The target is hemerythrin from Geomonas; the sequence shown may be a single domain of it.

Target sequence: MAILLWEKRFEQGVPEFDGHHRHLVDLLNEVYRSAVNEDGSETVARVTRELLEYTRYHFQAEERAMVASGYPGLEEHRAEHRKFGEMIMAFWHELAAGGDISVDLLSFLGNWLFDHILLVDAEFCKTLPEAQRI

Starting binder, a 78-residue minibinder: SSPLEERYIRAVLEKARELGVDMSEEEIRAAAEAFYEMKRARARKHGKSEAEFEELFAEFMPAYVHFLANLLGVAAAR

Backbone model:
């Protein structure tokens, strides 16, 4: 059961980033299935931990590429990445306090995919050399 | 308003009724309009044409109907 299907038009043409973004869609759908099936907070806790790891591997890879290309939007991008990390940490603390974060986490991930990945990341990826884009 | 925006508004209204959201139709419609326009404005800021925005929004529409209707339900319960 999926609330968001991965579509070809979501791909930026950078295989590493496309893989990271597809994984994020998978995580969103896992939280959705957990909420619909009411099958406990274990899935939500795991997804929240994976999102913390996401800030390490995806954001660092993306920011390194921006530094290497001299992308003028680097600092604005870092600020958005920092806000993402702050929000995930807030979700983690709320979950540890016994809170139910599923609705808010779903909304946050859906907005992040649309607003940041499909809009902001797409702008950056268009500036990359063809050799990095396939 | 565009046909896609009207579809979104209708879908949010239907979902909110299914959830028993205690808000007037006018309030729900205003929230859906504001959400749609916020996404449109952000997409246009980032260089998406109207057609490109609508293609992306249509893909997200089931999720965005679900999310907004549920968020409105929480807000109305306060």
């Amino acid at each position: 059961m999926a609330i968001l299907l991965w579509e070809k038009r979501f791909e930026q043409g950078v295989p590493e980033f496309d893989g990271h973004h597809r994984h994020l869609v998978d995580l969103l759908n896992e939280v959705y299935r957990s909420a619909v099936n009411e099958d406990g907070s274990e899935t939500v806790a795991r997804v929240t931990r994976e999102l913390l790891e996401y800030t390490r591997y995806h954001f660092q890879a993306e920011e390194r590429a921006m530094v290497a290309s001299g992308y003028p939007g680097l600092e604005e991008h870092r600020a958005e990445h920092r806000k993402f990390g702050e929000m995930i940490m807030a979700f983690w603390h709320e979950l540890a306090a016994g809170g139910d974060i599923s609705v808010d986490l779903l909304s946050f991930l859906g907005n992040w995919l649309f607003d940041h990945i499909l809009l902001v990341d797409a702008e950056f990826c268009k500036t990359l050399p063809e050799a990095q884009r396939i | 308003s565009s046909p896609l925006e009207e579809r979104y508004i209708r879908a949010v209204l239907e979902k909110a009724r299914e959830l028993g959201v205690d808000m007037s139709e006018e309030e729900i419609r205003a929230a859906a309009e504001a959400f749609y326009e916020m996404k449109r404005a952000r997409a246009r800021k980032h260089g998406k044409s109207e057609a490109e925005f609508e293609e992306l929004f249509a893909e997200f529409m089931p999720a965005y109907v679900h999310f907004l209707a549920n968020l409105l339900g929480v807000a109305a319960a306060r």

The structures here are computed, not measured, and so is every verdict on binding, which rests on how a structure prediction model scored the interface.

## Tyrosine 64 to tryptophan

This substitution in the binder's third helix makes the design more likely to bind, by the model, and it becomes the parent. Tyr64 hydrogen-bonds to the backbone of the target's Gly110 and lies against Gly110 and Phe114. Trp64 gives up that hydrogen bond but reaches Asn111 while keeping the other two neighbors. The larger aromatic surface probably makes up for the lost polar contact.

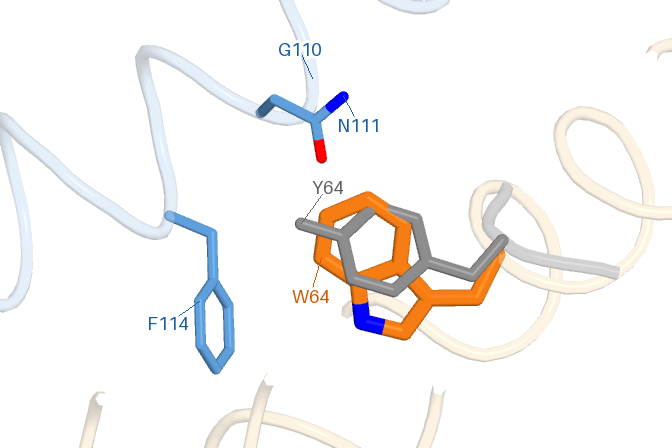
Tyrosine 64 to tryptophan, with the old side chain in gray, the new one in orange and the target's Gly110, Asn111 and Phe114 in blue. These views use one predicted model apiece and draw its polar contacts as dashes; the text follows the consensus of the predictions, so the two can differ.

## Phenylalanine 67 to tryptophan

One turn further along the same helix, a larger ring makes the design far less likely to bind, by the model, so the parent stays. Phe67 nestles against the target's Leu106, Ser107 and Gly110. Trp67 gains a hydrogen bond to Ser107 but loses touch with Leu106 and Gly110. Tryptophan is probably too bulky for this spot.

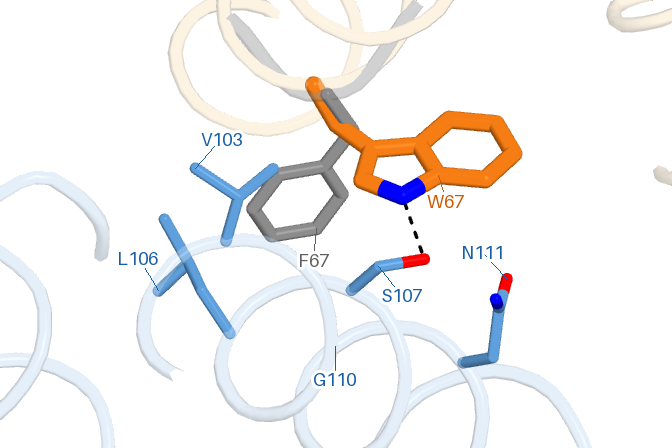
Phenylalanine 67 to tryptophan, near the target's Leu106, Ser107 and Gly110.

## Tryptophan 64 to leucine

Here the new tryptophan gives way to a smaller, non-aromatic side chain. The design is far less likely to bind, by the model, and is dropped. Trp64 spans the target's Gly110, Asn111 and Phe114, whereas Leu64 touches only Phe114. Nearby, the binder's Leu56 loses Arg9 and Phe114, and His66 loses Ile3. Leucine is still hydrophobic, so the missing size and aromatic ring are the likelier problem.

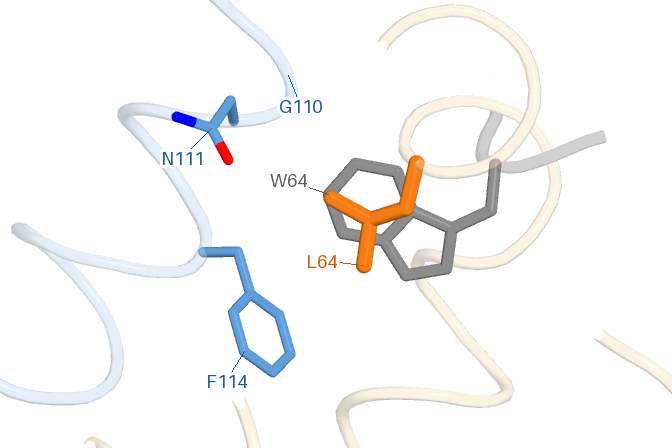
Tryptophan 64 to leucine, beside the target's Gly110, Asn111 and Phe114.

## Glutamate 59 to phenylalanine

Swapping a charged side chain for a greasy one in helix 3 leaves the design far less likely to bind, by the model, and the parent is kept. Glu59 forms a salt bridge with the target's Arg9, although the target's Glu7, of the same charge, is close by. Phe59 gains Leu4 and Leu5 and still touches Phe10, but it loses Arg9. The likely cost is Arg9's charge partner, which the added hydrophobic contact does not repay.

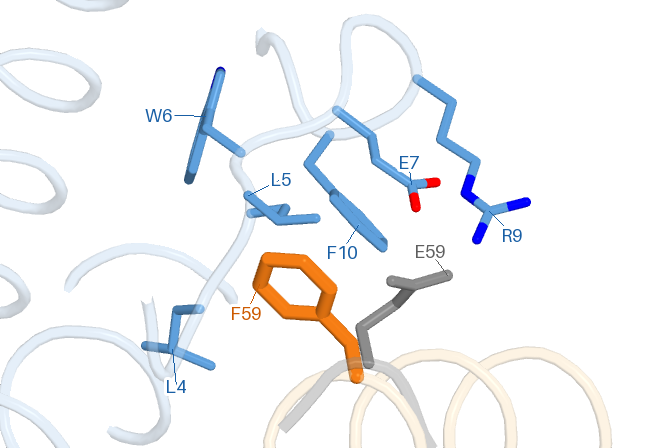
Glutamate 59 to phenylalanine, with the target's Glu7, Arg9 and Phe10 among the residues drawn.

## Arginine 42 to tyrosine

In helix 2, this substitution gives a design that is more likely to bind, by the model, and it becomes the new parent. Arg42 has a salt bridge with the target's Asp115 and rests on Leu119. Tyr42 trades the salt bridge for a hydrogen bond to Glu80, stays beside Asp115 and Leu119, and adds Val120. Tyrosine, part aromatic and part polar, plausibly suits this mixed surface. The whole binder also shifts, however, and His46 and Lys48 find new partners in Glu80 and Glu123, so the gain may not come from residue 42's own contacts alone.

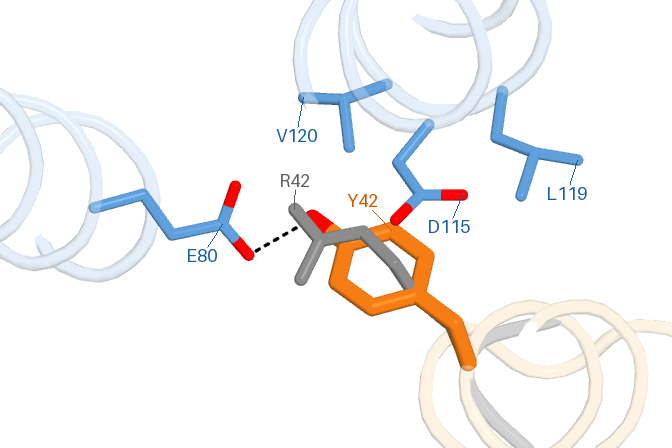
Arginine 42 to tyrosine, with the old binder laid onto the new pose and the target's Glu80, Asp115, Leu119 and Val120 drawn.

## Leucine 71 to methionine

This exchange of one hydrophobic side chain for another, near the end of helix 3, makes the design less likely to bind, by the model. The parent does not change. Leu71 sits against the target's Leu106 and Ser107. Met71 keeps both and adds Ile3, while the binder's Ala75 loses Val103. The side chain's own contacts do not explain the drop; methionine's greater flexibility may play a part.

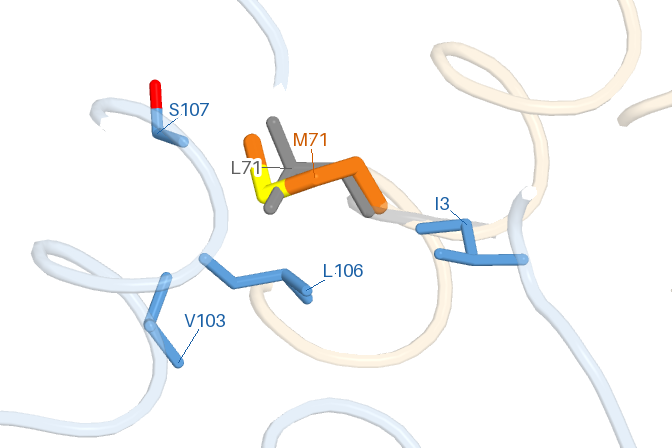
Leucine 71 to methionine, near the target's Ile3, Leu106 and Ser107.

## Leucine 56 to tyrosine

The model sees little difference with this helix 3 substitution: the design is about as likely to bind as the parent, which stays. Leu56 touches the target's Leu118 and Leu119, and Tyr56 keeps only Leu118. Tyrosine still offers a hydrophobic ring, which may be enough at this position.

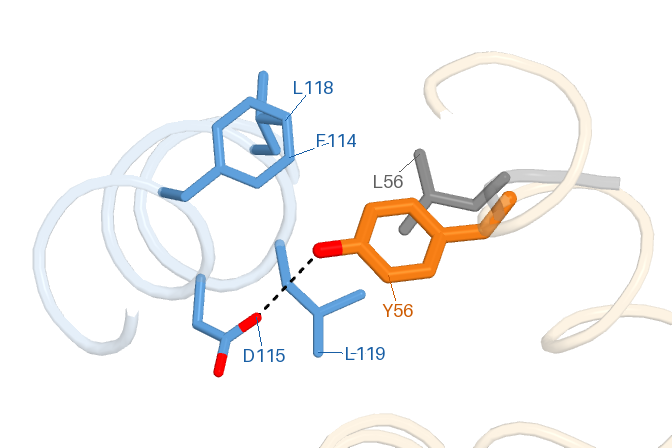
Leucine 56 to tyrosine, facing the target's Leu118 and Leu119.

## Lysine 48 to histidine

On the loop between helices 2 and 3, this substitution leaves predicted binding essentially level, and the parent is retained. Lys48 forms a salt bridge with the target's Glu123 and touches Leu119, but it also sits near Lys126, which carries the same charge. His48 makes no lasting contact with the target. Losing an attraction and a repulsion together may roughly balance out.

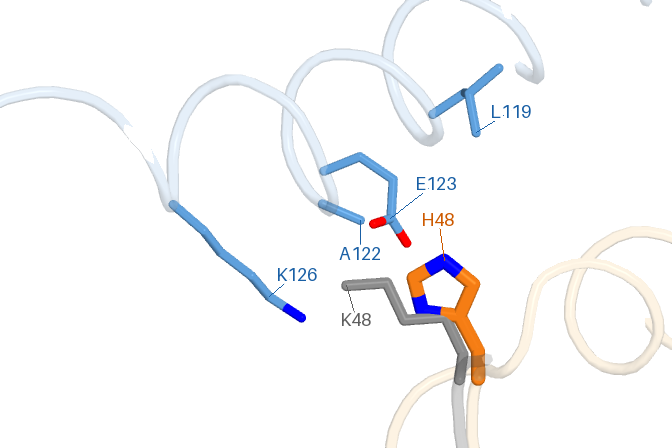
Lysine 48 to histidine, near the target's Leu119, Glu123 and Lys126.

## Phenylalanine 60 to tryptophan

Enlarging this helix 3 ring changes little: by the model, the design is as likely to bind as the parent, which is not replaced. Phe60 lies among the target's Arg9, Phe10 and Leu118. Trp60 keeps all of them and adds Phe114, while the binder's Trp64 loses Leu118. The added surface here may simply be offset by the loss next door.

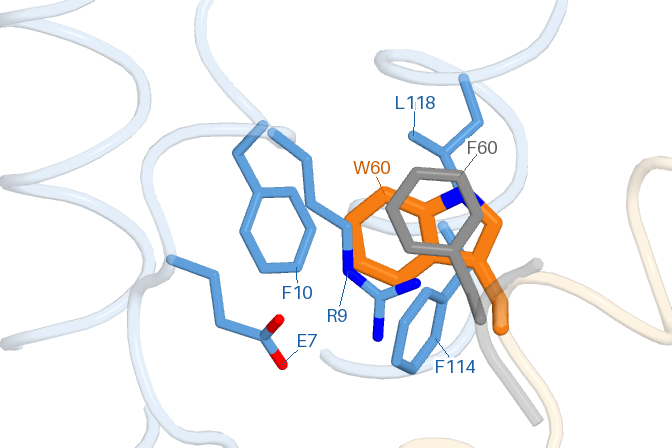
Phenylalanine 60 to tryptophan, among the target's Arg9, Phe10, Phe114 and Leu118.

## Tyrosine 42 to glutamate

Position 42 now receives an acid, and the model rates the design about as likely to bind as before; the parent keeps its tyrosine. Tyr42 hydrogen-bonds to the target's Glu80 and touches Asp115, Leu119 and Val120. Glu42 loses Glu80 and Val120 and sits close to Asp115, a residue of like charge. That should be unfavorable, and the contacts do not show clearly why the prediction holds level.

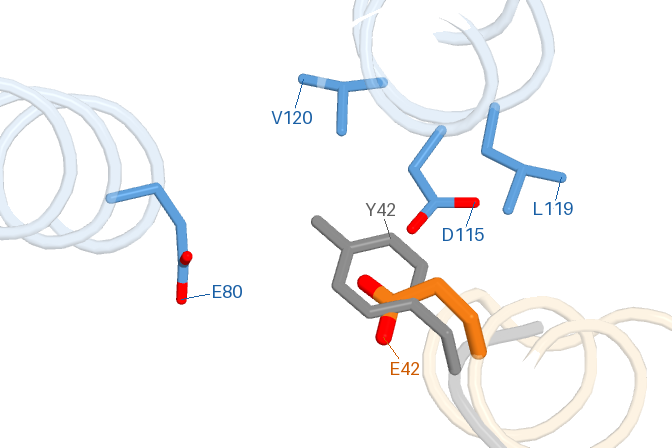
Tyrosine 42 to glutamate, with the target's Glu80, Asp115, Leu119 and Val120.

## Phenylalanine 67 to asparagine

A small polar side chain replaces the ring at position 67, and the design becomes less likely to bind, by the model. The parent stands. Phe67 is set against the target's Ile3 and Gly110, while Asn67 makes only fleeting contact with Ile3, Leu4 and Leu28. Asparagine is probably too small and too polar to fill in for phenylalanine.

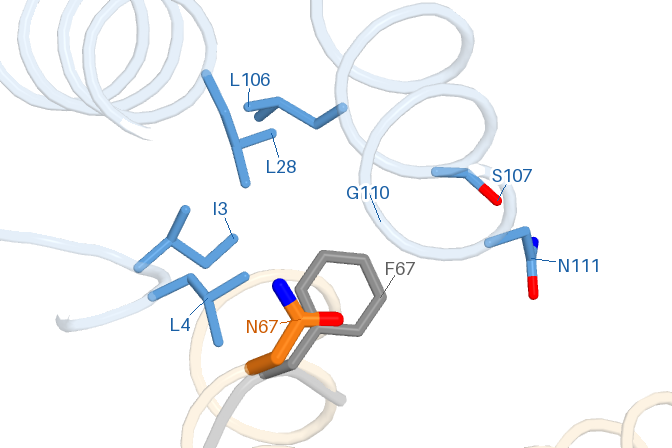
Phenylalanine 67 to asparagine, near the target's Ile3, Leu28 and Gly110.

## Histidine 46 to asparagine

For this helix 2 substitution the model predicts no real change in binding, and the parent remains. His46 hydrogen-bonds to the target's Glu80 and rests on Val120. Asn46 loses the hydrogen bond and only grazes Val120. On this evidence, His46's contacts seem to contribute little to the prediction.

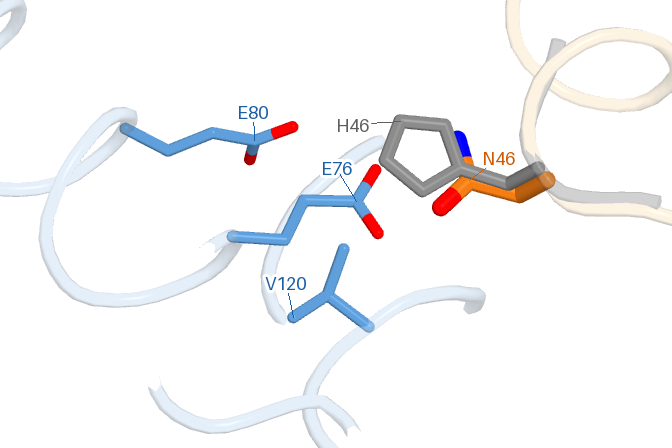
Histidine 46 to asparagine, near the target's Glu80 and Val120.

## Phenylalanine 60 to tyrosine

Adding a hydroxyl to the ring at position 60 leaves the design about as likely to bind, by the model, and it is not carried forward. Tyr60 keeps Phe60's contacts with the target's Arg9, Phe10 and Leu118 and gains a hydrogen bond to the backbone of Arg9. Trp64 again loses Leu118, which may cancel the benefit.

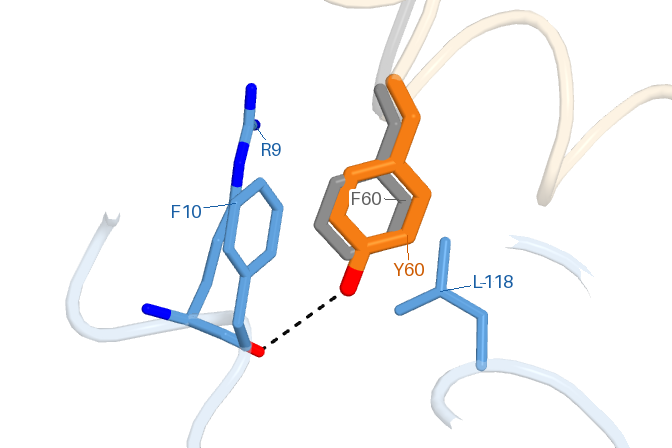
Phenylalanine 60 to tyrosine, beside the target's Arg9, Phe10 and Leu118.

## Alanine 63 to tyrosine

A large ring takes the place of a very small side chain in helix 3, and the design is less likely to bind, by the model. The parent is unchanged. Ala63 only brushes the target's Leu4, Glu7 and Phe10. Tyr63 hydrogen-bonds to Glu7 and lies against Arg9, Phe10 and Phe114. On contacts alone this looks like an improvement, so the bulk itself may be what fits poorly.

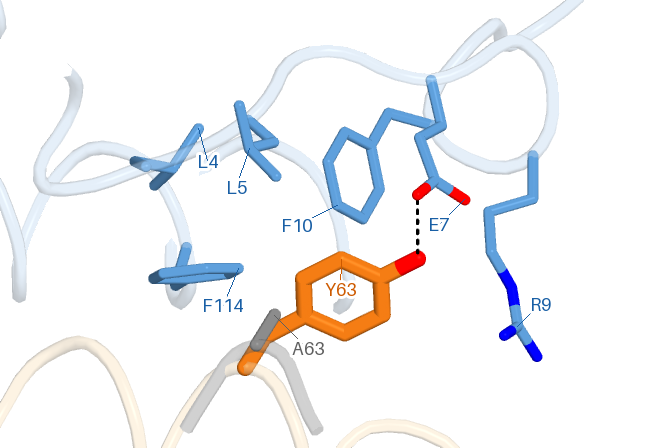
Alanine 63 to tyrosine, with the target's Glu7, Arg9, Phe10 and Phe114 among the residues drawn.

## Phenylalanine 60 to methionine

With the ring at position 60 removed altogether, the design is still about as likely to bind, by the model, and the parent stays. Met60 keeps the target's Arg9, Phe10 and Leu118 and adds Phe114. Elsewhere, Glu59 gains a salt bridge with Arg9, while Lys48 loses Glu123 and Trp64 loses Leu118. A long hydrophobic side chain seems to serve here as well as an aromatic one.

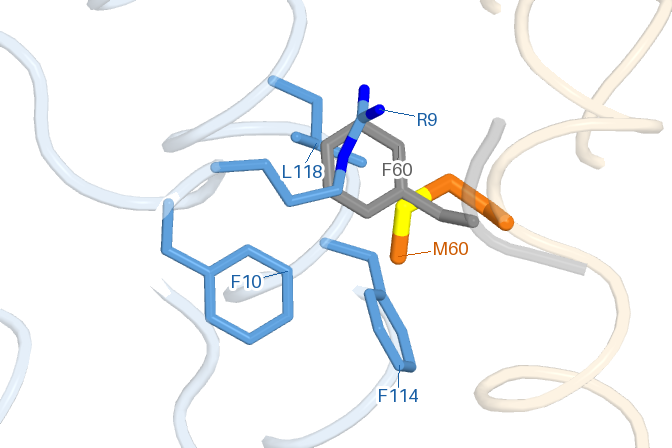
Phenylalanine 60 to methionine, among the target's Arg9, Phe10, Phe114 and Leu118.

## Tryptophan 64 to tyrosine

This substitution restores the starting design's residue, now with Tyr42 in place. The design is more likely to bind, by the model, and becomes the parent. Trp64 touches the target's Phe114 and Leu118; Tyr64 keeps only Phe114, which the binder's Phe35 now touches too. Tryptophan was favored over tyrosine before the binder shifted, so the better ring probably depends on the pose.

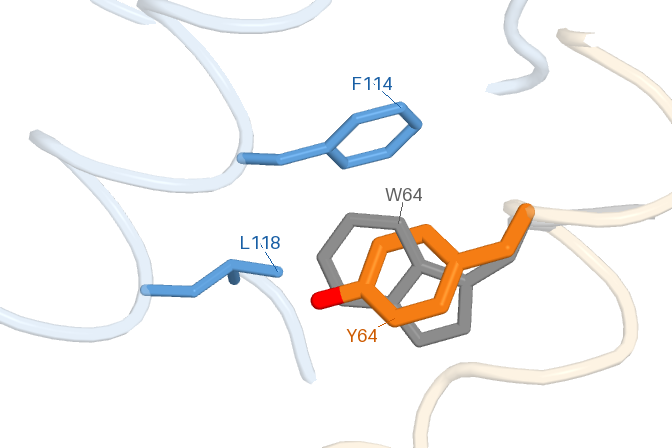
Tryptophan 64 to tyrosine, near the target's Phe114 and Leu118.

## Leucine 71 to glutamate

Putting a charge at position 71 makes the design less likely to bind, by the model, and the parent holds. Leu71 rests on the target's Leu106 and Ser107. Glu71 hydrogen-bonds to Ser107 but loses Leu106, and Ala75 again loses Val103. A charged side chain is probably a poor partner for this hydrophobic patch.

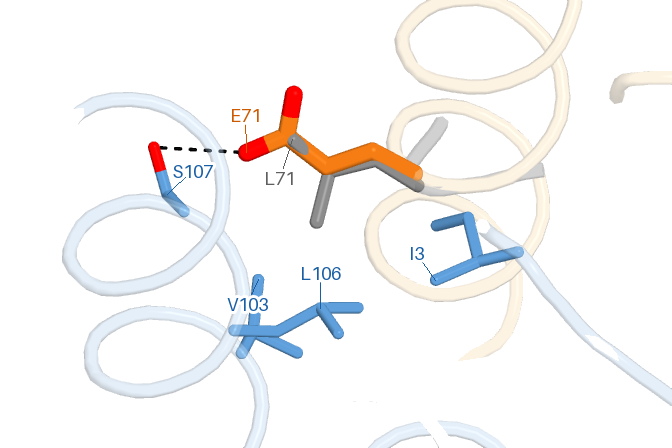
Leucine 71 to glutamate, near the target's Val103, Leu106 and Ser107.

## The best design

The best design overall is the one with Tyr42 and Tyr64. Since position 64 is back to its original residue, it differs from the starting design only by arginine 42 to tyrosine, yet it is predicted to be far more likely to bind.

Final binder: SSPLEERYIRAVLEKARELGVDMSEEEIRAAAEAFYEMKRAYARKHGKSEAEFEELFAEFMPAYVHFLANLLGVAAAR

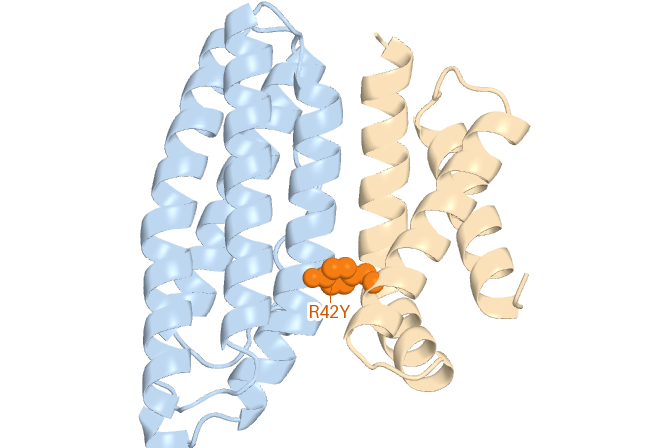
The whole final complex, with the target in pale blue, the binder in pale orange and the side chain that differs from the start as orange spheres.

## What this target wants from a binder

The predictions favor a third helix that sets hydrophobic side chains against the target's Phe114, Leu106 and Ile3. Position 64 wants an aromatic: tyrosine and tryptophan trade places with the pose, while leucine fares far worse. Position 67 wants phenylalanine, with tryptophan and asparagine both predicted to be worse. Position 71 favors leucine over methionine or glutamate.

Position 60 is more forgiving, accepting phenylalanine, tyrosine, tryptophan or methionine beside Arg9, Phe10 and Leu118. Position 59 favors glutamate near Arg9, though only phenylalanine was tried against it. Position 63 seems best left small, again on a single test.

In helix 2, tyrosine at 42 is favored over arginine, but glutamate scores about the same as tyrosine, so the reason remains open. Positions 46, 48 and 56 each tolerate the one change tried.

What to avoid, on these predictions, is extra bulk at 63 or 67, polar or charged side chains at 67 or 71, and loss of the ring at 64. New contacts alone are a poor guide: tyrosine at 63 and phenylalanine at 59 both gain some, and both are predicted to bind less well.